Substitutions in a minibinder against PurS

The target is phosphoribosylformylglycinamidine synthase subunit PurS.

Target sequence: MRRARVLVWLKKDVLDPQGRTITEALHGLGYDLVEDVRQGKVFDIKLDDGGVDDEALVAALSEMSRRLLSNPVIEDYSIELLE

Starting binder sequence: QSILEILEREMGPEDTRQALQFFDVQYRQAGGRFSEEDIAILRAAFAVHYPDHAQYFELVLAEFRRLVQ

In silico complex, binder last:
């Protein structure tokens, strides 16, 4: 049993209205030093990899990320093998 | 009324553009055709990324197929 983490976040030039709302709320609470906030998603994944090596596992996770976990038009992702 | 006009009215022009671009990225990665399995994965991915528009999946797919033919 393996564990992996996929981080997904918006590309730099993509508008993040919820991030803008959070920034404005932080300003209202007195944290005026905050220039910007951008959100992302974290997927913690448990895998039965059948003993495949790390390269093959990362390739599978990359496919999962491109096809389902991220929207490659507006998001980037990164993969971290945990165990 | 065209499919594109319906999509832009119901989903907005920006979400329509992004959904069609999303389909295009997946289409090119699949080698320029969608198998039935590809369509099933695409439907799931569309619902994940555009949950407020999930009901329009078939219209987006129809418009995409029109554009690539």

All structures here are predicted, and all outcomes are computed at the binding interface rather than measured.

What happens when the starting binder takes Q21M and V25L in helix 2, together with V48I in helix 3?

Result: a predicted gain, and this variant becomes the current lead. M21 rests against target V73, as the glutamine did. L25 keeps the valine's contact with target P72 and also reaches V73, while I48 settles against target L68, which V48 only grazed. Fuller nonpolar contact probably helps, though no single substitution can take the credit.

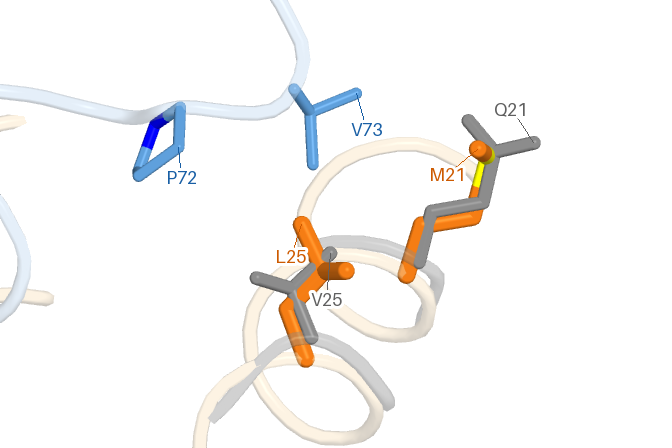
V25L and Q21M beside target P72 and V73, with old side chains gray, new ones orange and target residues blue. These views use one predicted model apiece and draw its polar contacts as dashes; only those that persist from model to model count as bonds in the text.

How does the design fare with D38F, an aromatic ring in place of an acid in helix 3?

Result: a large predicted loss. Binder D38 forms a salt bridge with target R67, and with phenylalanine there the binder cannot be placed reliably. Removing the arginine's charge partner is a likely cause. D38 stays.

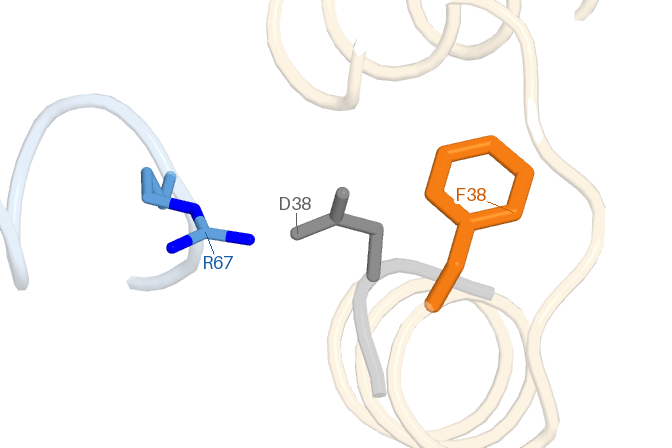
D38F with target R67.

What about Q29D, which puts a negative charge on helix 2?

Result: it comes out ahead in the prediction and is carried forward. Binder Q29 lies against target R66. Aspartate preserves that contact and adds a salt bridge, so matching the arginine's positive charge plausibly accounts for the gain.

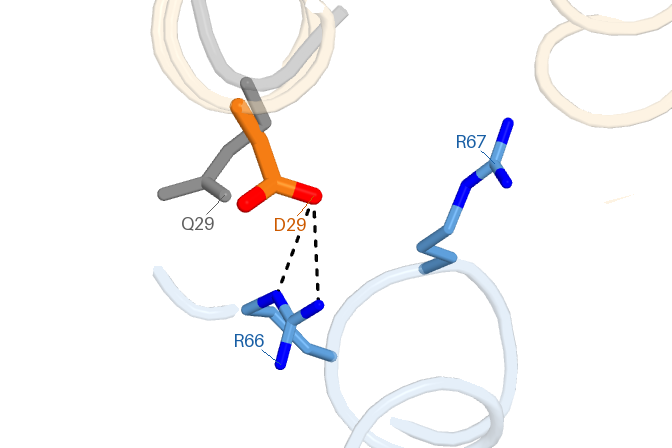
Q29D near target R66 and R67.

Does L25F, a larger side chain in helix 2, change the picture?

Result: it is predicted to be tolerated, with about the same outcome, and the current lead keeps L25. Leucine touches target P72 and V73, whereas phenylalanine touches P72 and R66. The exchange of neighbours appears to be roughly even.

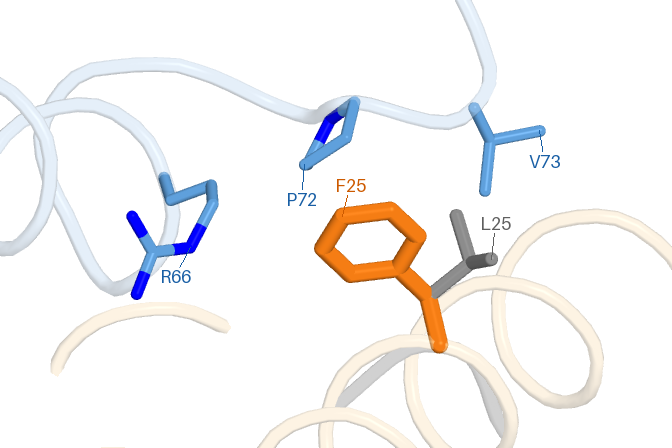
L25F among target R66, P72 and V73.

Suppose L25M in helix 2 is combined with D38I and I41H in helix 3. What follows?

Result: the variant falls far behind in the prediction. It has no dependable placement, so its contacts cannot be read. The step alters the leucine that meets target P72 and V73, the acid that pairs with target R67, and an isoleucine that also lies against R67. Losing the acid would fit D38F, but the three effects cannot be separated.

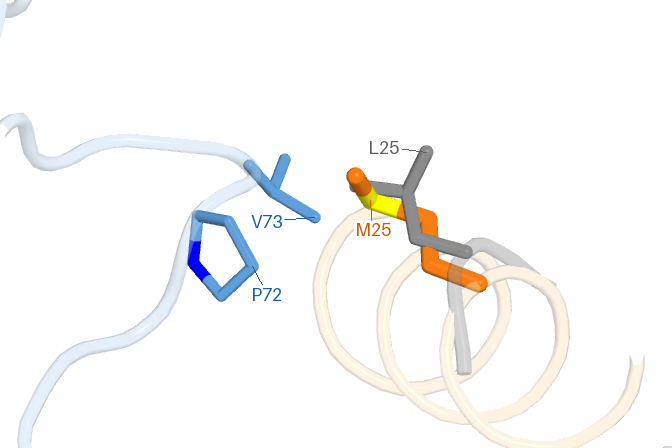
L25M beside target P72 and V73.

What does H49N, exchanging one polar side chain for another in helix 3, do?

Result: it is predicted to be severely damaging. Binder H49 hydrogen-bonds to the backbone of target L68 and S70 and nestles against S70 and N71. Asparagine bonds to target K41 and the backbone of L68 and N71, and still touches S70, but gives up the S70 bond and the packing against N71. Binder L25 also loses target V73. The fit of the histidine ring seems to matter more than simply having hydrogen bonds.

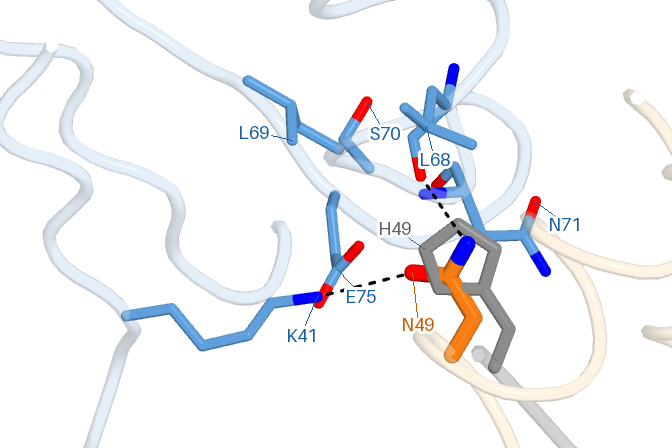
H49N with target K41, L68, S70 and N71.

Where does Q18Y, in helix 2, leave the design?

Result: it is predicted to bind better, and Y18 joins the current lead. Like glutamine, tyrosine lies against target I74, and its backbone now hydrogen-bonds to target N71. The ring may seat this part of the helix more favorably. The gain comes even though binder D29 loses its salt bridge to target R66 and binder Y50 its hydrogen bond to target N71.

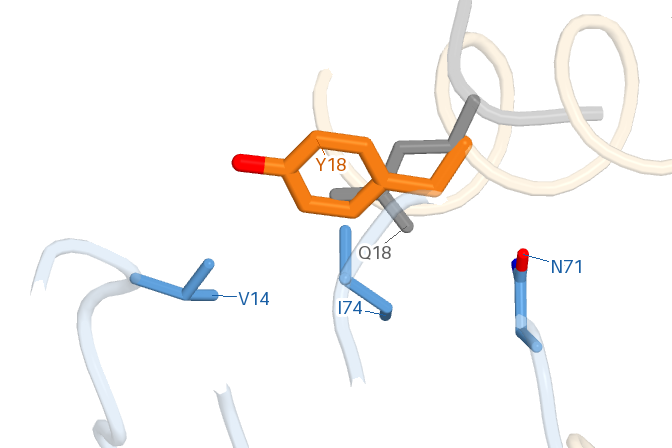
Q18Y near target V14, N71 and I74.

With Y18 in place, how does H49N fare?

Result: again a large predicted loss. N49 bonds to target K41 and touches S70, but lacks the histidine's bonds to the target backbone at L68 and S70, and its contact with N71. Binder D29 regains its salt bridge with target R66, which evidently does not compensate.

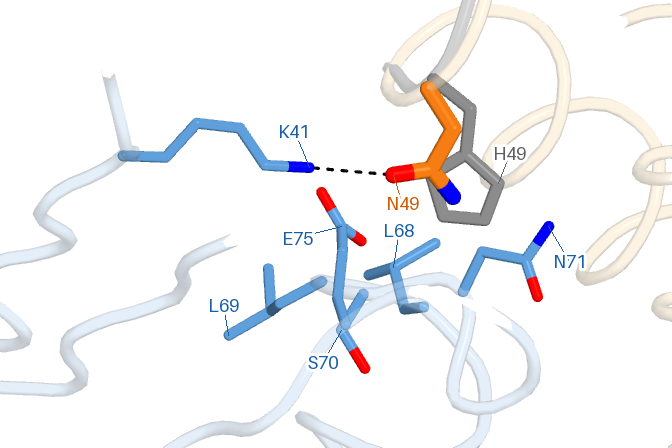
H49N among target K41, L68, S70 and N71.

What is the effect of F22Y, which adds a hydroxyl to a ring in helix 2?

Result: the design is predicted to bind worse. Either ring sits against target N71 and P72. Tyrosine adds a hydrogen bond to the backbone of target R67, and the bridge from binder D29 to target R66 returns, so the contacts do not explain the loss. One possibility is that taking the hydroxyl out of water costs more than its bond repays.

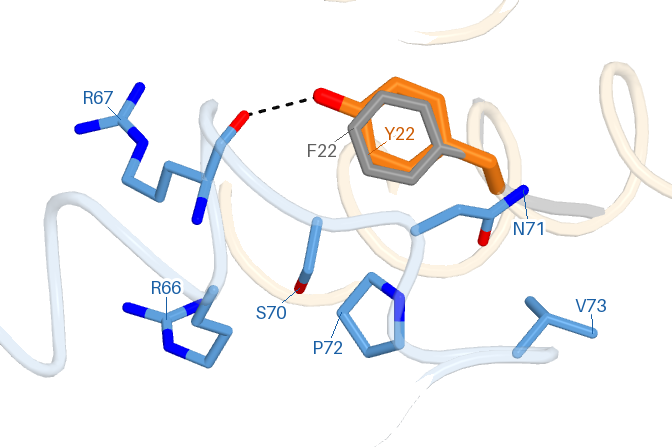
F22Y with target R66, R67, N71 and P72.

How about I48E, placing an acid in helix 3?

Result: a heavy loss in the prediction. Binder I48 leans on target L68, and the glutamate variant finds no trustworthy position on the target. A leucine offers a charged group nothing in return for the water it sheds, which may be the difficulty.

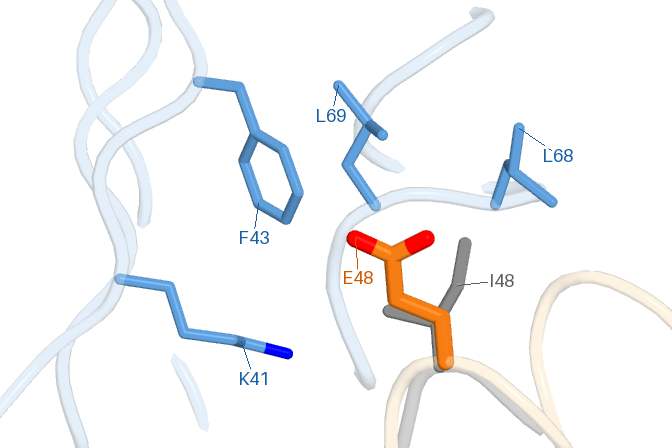
I48E laid onto the earlier design's pose, with target K41, F43, L68 and L69.

What if position 49 takes a different ring, through H49Y?

Result: this comes out far behind in the prediction. The histidine's bonds to the backbone of target L68 and S70 have no readable counterpart, since the variant's placement is uncertain. Tyrosine is longer and lacks the ring nitrogens, so it probably cannot reproduce that geometry.

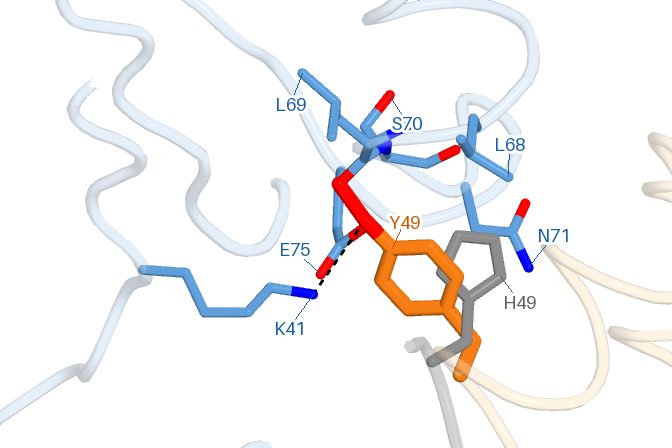
H49Y near target K41, L68, S70 and N71.

And A45Y, which replaces a methyl group in helix 3 with an aromatic side chain?

Result: it is predicted to be highly damaging. Both residues contact target L68, and the difference appears a helical turn away. Binder H49 loses its bond to the target S70 backbone and its packing against S70 and N71, and picks up a bond to target K41. The added bulk seems to dislodge the histidine, leaving contacts much like those of H49N.

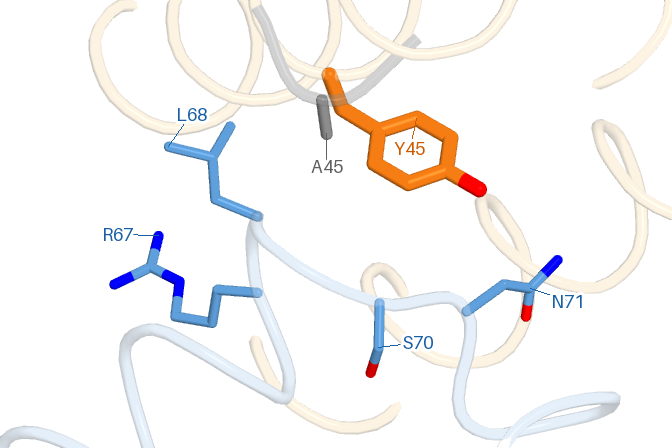
A45Y with target R67, L68, S70 and N71.

What does L25Y do in helix 2?

Result: the variant is predicted to bind far worse. In the current lead L25 rests on target P72, whereas Y25 only brushes target K41, F43, L68 and L69. Binder Y18 loses its backbone bond to target N71, and binder H49 its contact with that residue, suggesting that the binder has shifted. Phenylalanine was tolerated, so the hydroxyl is a likelier cause than the ring, although that step preceded Q18Y.

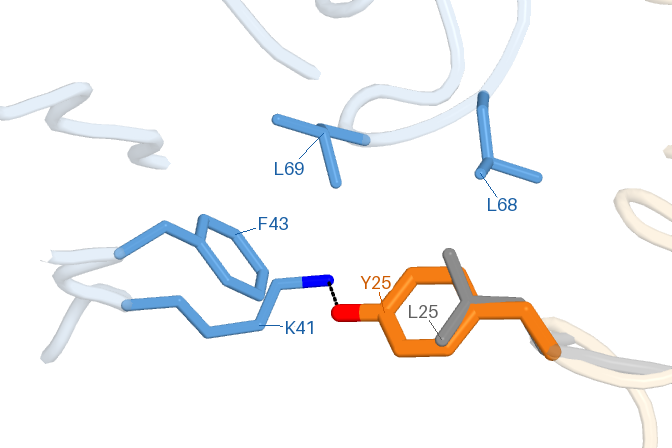
L25Y with the old binder laid onto the new pose, beside target K41, F43, L68 and L69.

How do M21Y, D38E and I48D work out together, across helices 2 and 3?

Result: a large predicted loss. The original residues meet target V73, R67 and L68 respectively, and the new ones cannot be located with confidence. D38E keeps its charge but changes its reach, and M21Y adds bulk. I48D puts an acid at a nonpolar contact, echoing I48E, though any of the three may contribute.

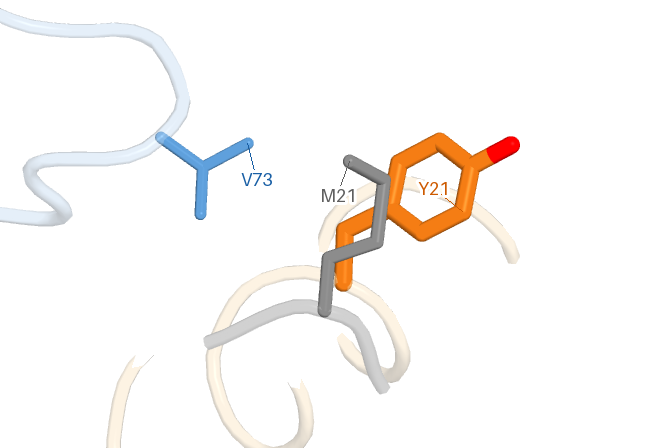
M21Y laid onto the earlier design's pose, beside target V73.

What comes of Y18H and M21E in helix 2, combined with H49N?

Result: the prediction puts it far behind the current lead. H18 retains the backbone bond to target N71 and the contact with I74, and E21 still meets target V73. N49 bonds to target K41 and the L68 backbone but loses the S70 bond and the N71 contact. Binder D29 and Y50 recover their links to target R66 and N71. H49N alone could explain the loss, so this step says little about the other two substitutions.

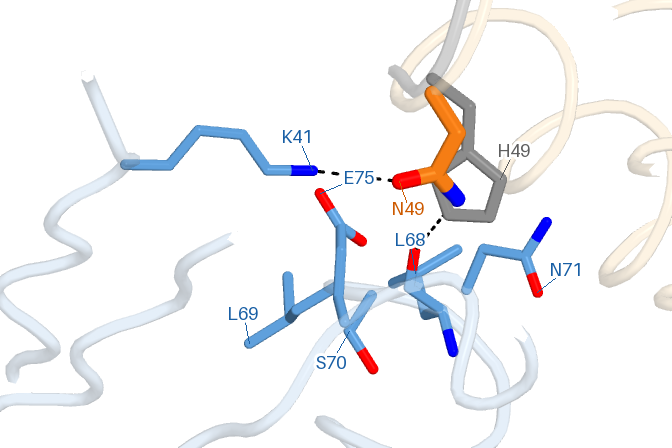
H49N beside target K41, L68, S70 and N71.

How does the design respond to I48K, a positive charge in helix 3?

Result: it is predicted to be very damaging. Isoleucine lies against target L68, while the lysine variant has no reliable position from which to read contacts. Since glutamate also fares badly here, the sign of the charge is probably not the issue. The site appears to call for a nonpolar side chain.

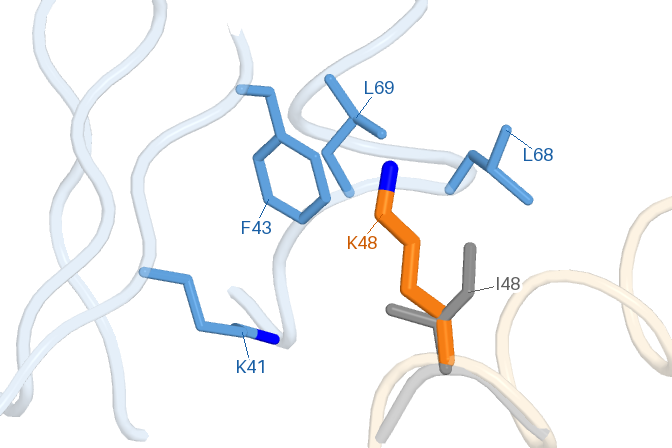
I48K laid onto the earlier design's pose, with target K41, F43, L68 and L69.

Which way does Y18E, from a ring to an acid in helix 2, move the design?

Result: a predicted loss. Glutamate still touches target I74, but the backbone bond to target N71 disappears, while binder D29 and Y50 reconnect with target R66 and N71. This reverses the contact changes of Q18Y and supports the idea that the arrangement seen with tyrosine is the more favorable one.

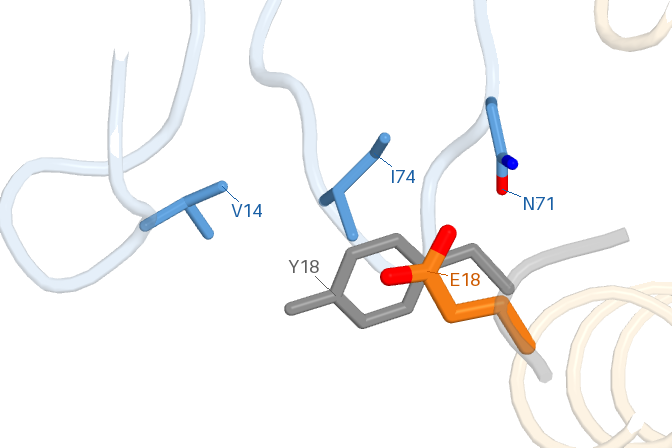
Y18E near target V14, N71 and I74.

What happens when D29E in helix 2 accompanies I48V and H49N in helix 3?

Result: the combination is predicted to bind much worse. Binder E29 forms a salt bridge with target R66, where D29 in the current lead makes no lasting contact. V48 meets target F43 instead of L68. N49 bonds to target K41 and the L68 backbone and touches S70, but again lacks the S70 bond and the N71 contact. The outcome matches every other variant carrying H49N, so the effects of D29E and I48V remain open.

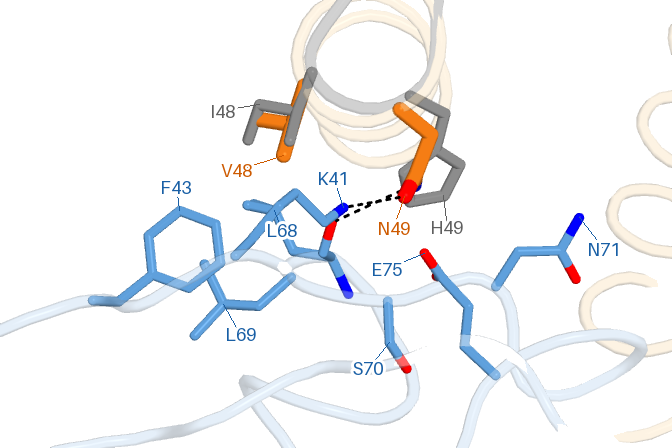
H49N and I48V among target K41, F43, L68, S70 and N71.

The best design overall carries Q18Y, Q21M, V25L, Q29D and V48I. It is predicted to bind far better than the starting binder, and its interface is modelled with confidence.

Final binder sequence: QSILEILEREMGPEDTRYALMFFDLQYRDAGGRFSEEDIAILRAAFAIHYPDHAQYFELVLAEFRRLVQ

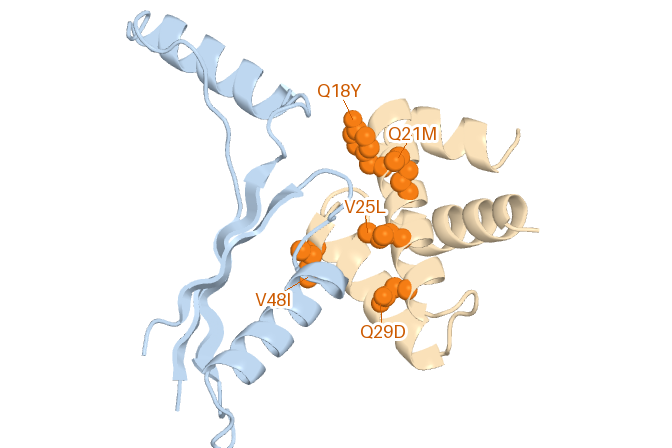
The whole final complex, with the target pale blue, the binder pale orange and the side chains that differ from the start as orange spheres.

What, then, does this target want from a binder? The predictions favor two helices that cover the target stretch from R66 to I74. On binder helix 2, they favor largely nonpolar side chains along the target loop: tyrosine at 18 against I74, with its backbone bonded to N71, methionine at 21 against V73, phenylalanine at 22 against N71 and P72, and leucine at 25 against P72, where phenylalanine is tolerated in an earlier lead. Binder Q26 hydrogen-bonds to the backbone of target R66, though no step tests it. Aspartate at 29 is advantageous when introduced, but its salt bridge to R66 does not persist in the best design.

On helix 3, the predictions favor aspartate at 38 to pair with target R67, a small alanine at 45 and a nonpolar isoleucine at 48 against target L68, and histidine at 49 to bond with the target backbone at L68 and S70. They argue against asparagine or tyrosine at 49, a charge of either sign at 48, a bulky ring at 45, a nonpolar replacement at 38, tyrosine at 22 or 25, and glutamate at 18. In these models, a salt bridge gained elsewhere does not make up for losing the histidine's fit against the target backbone.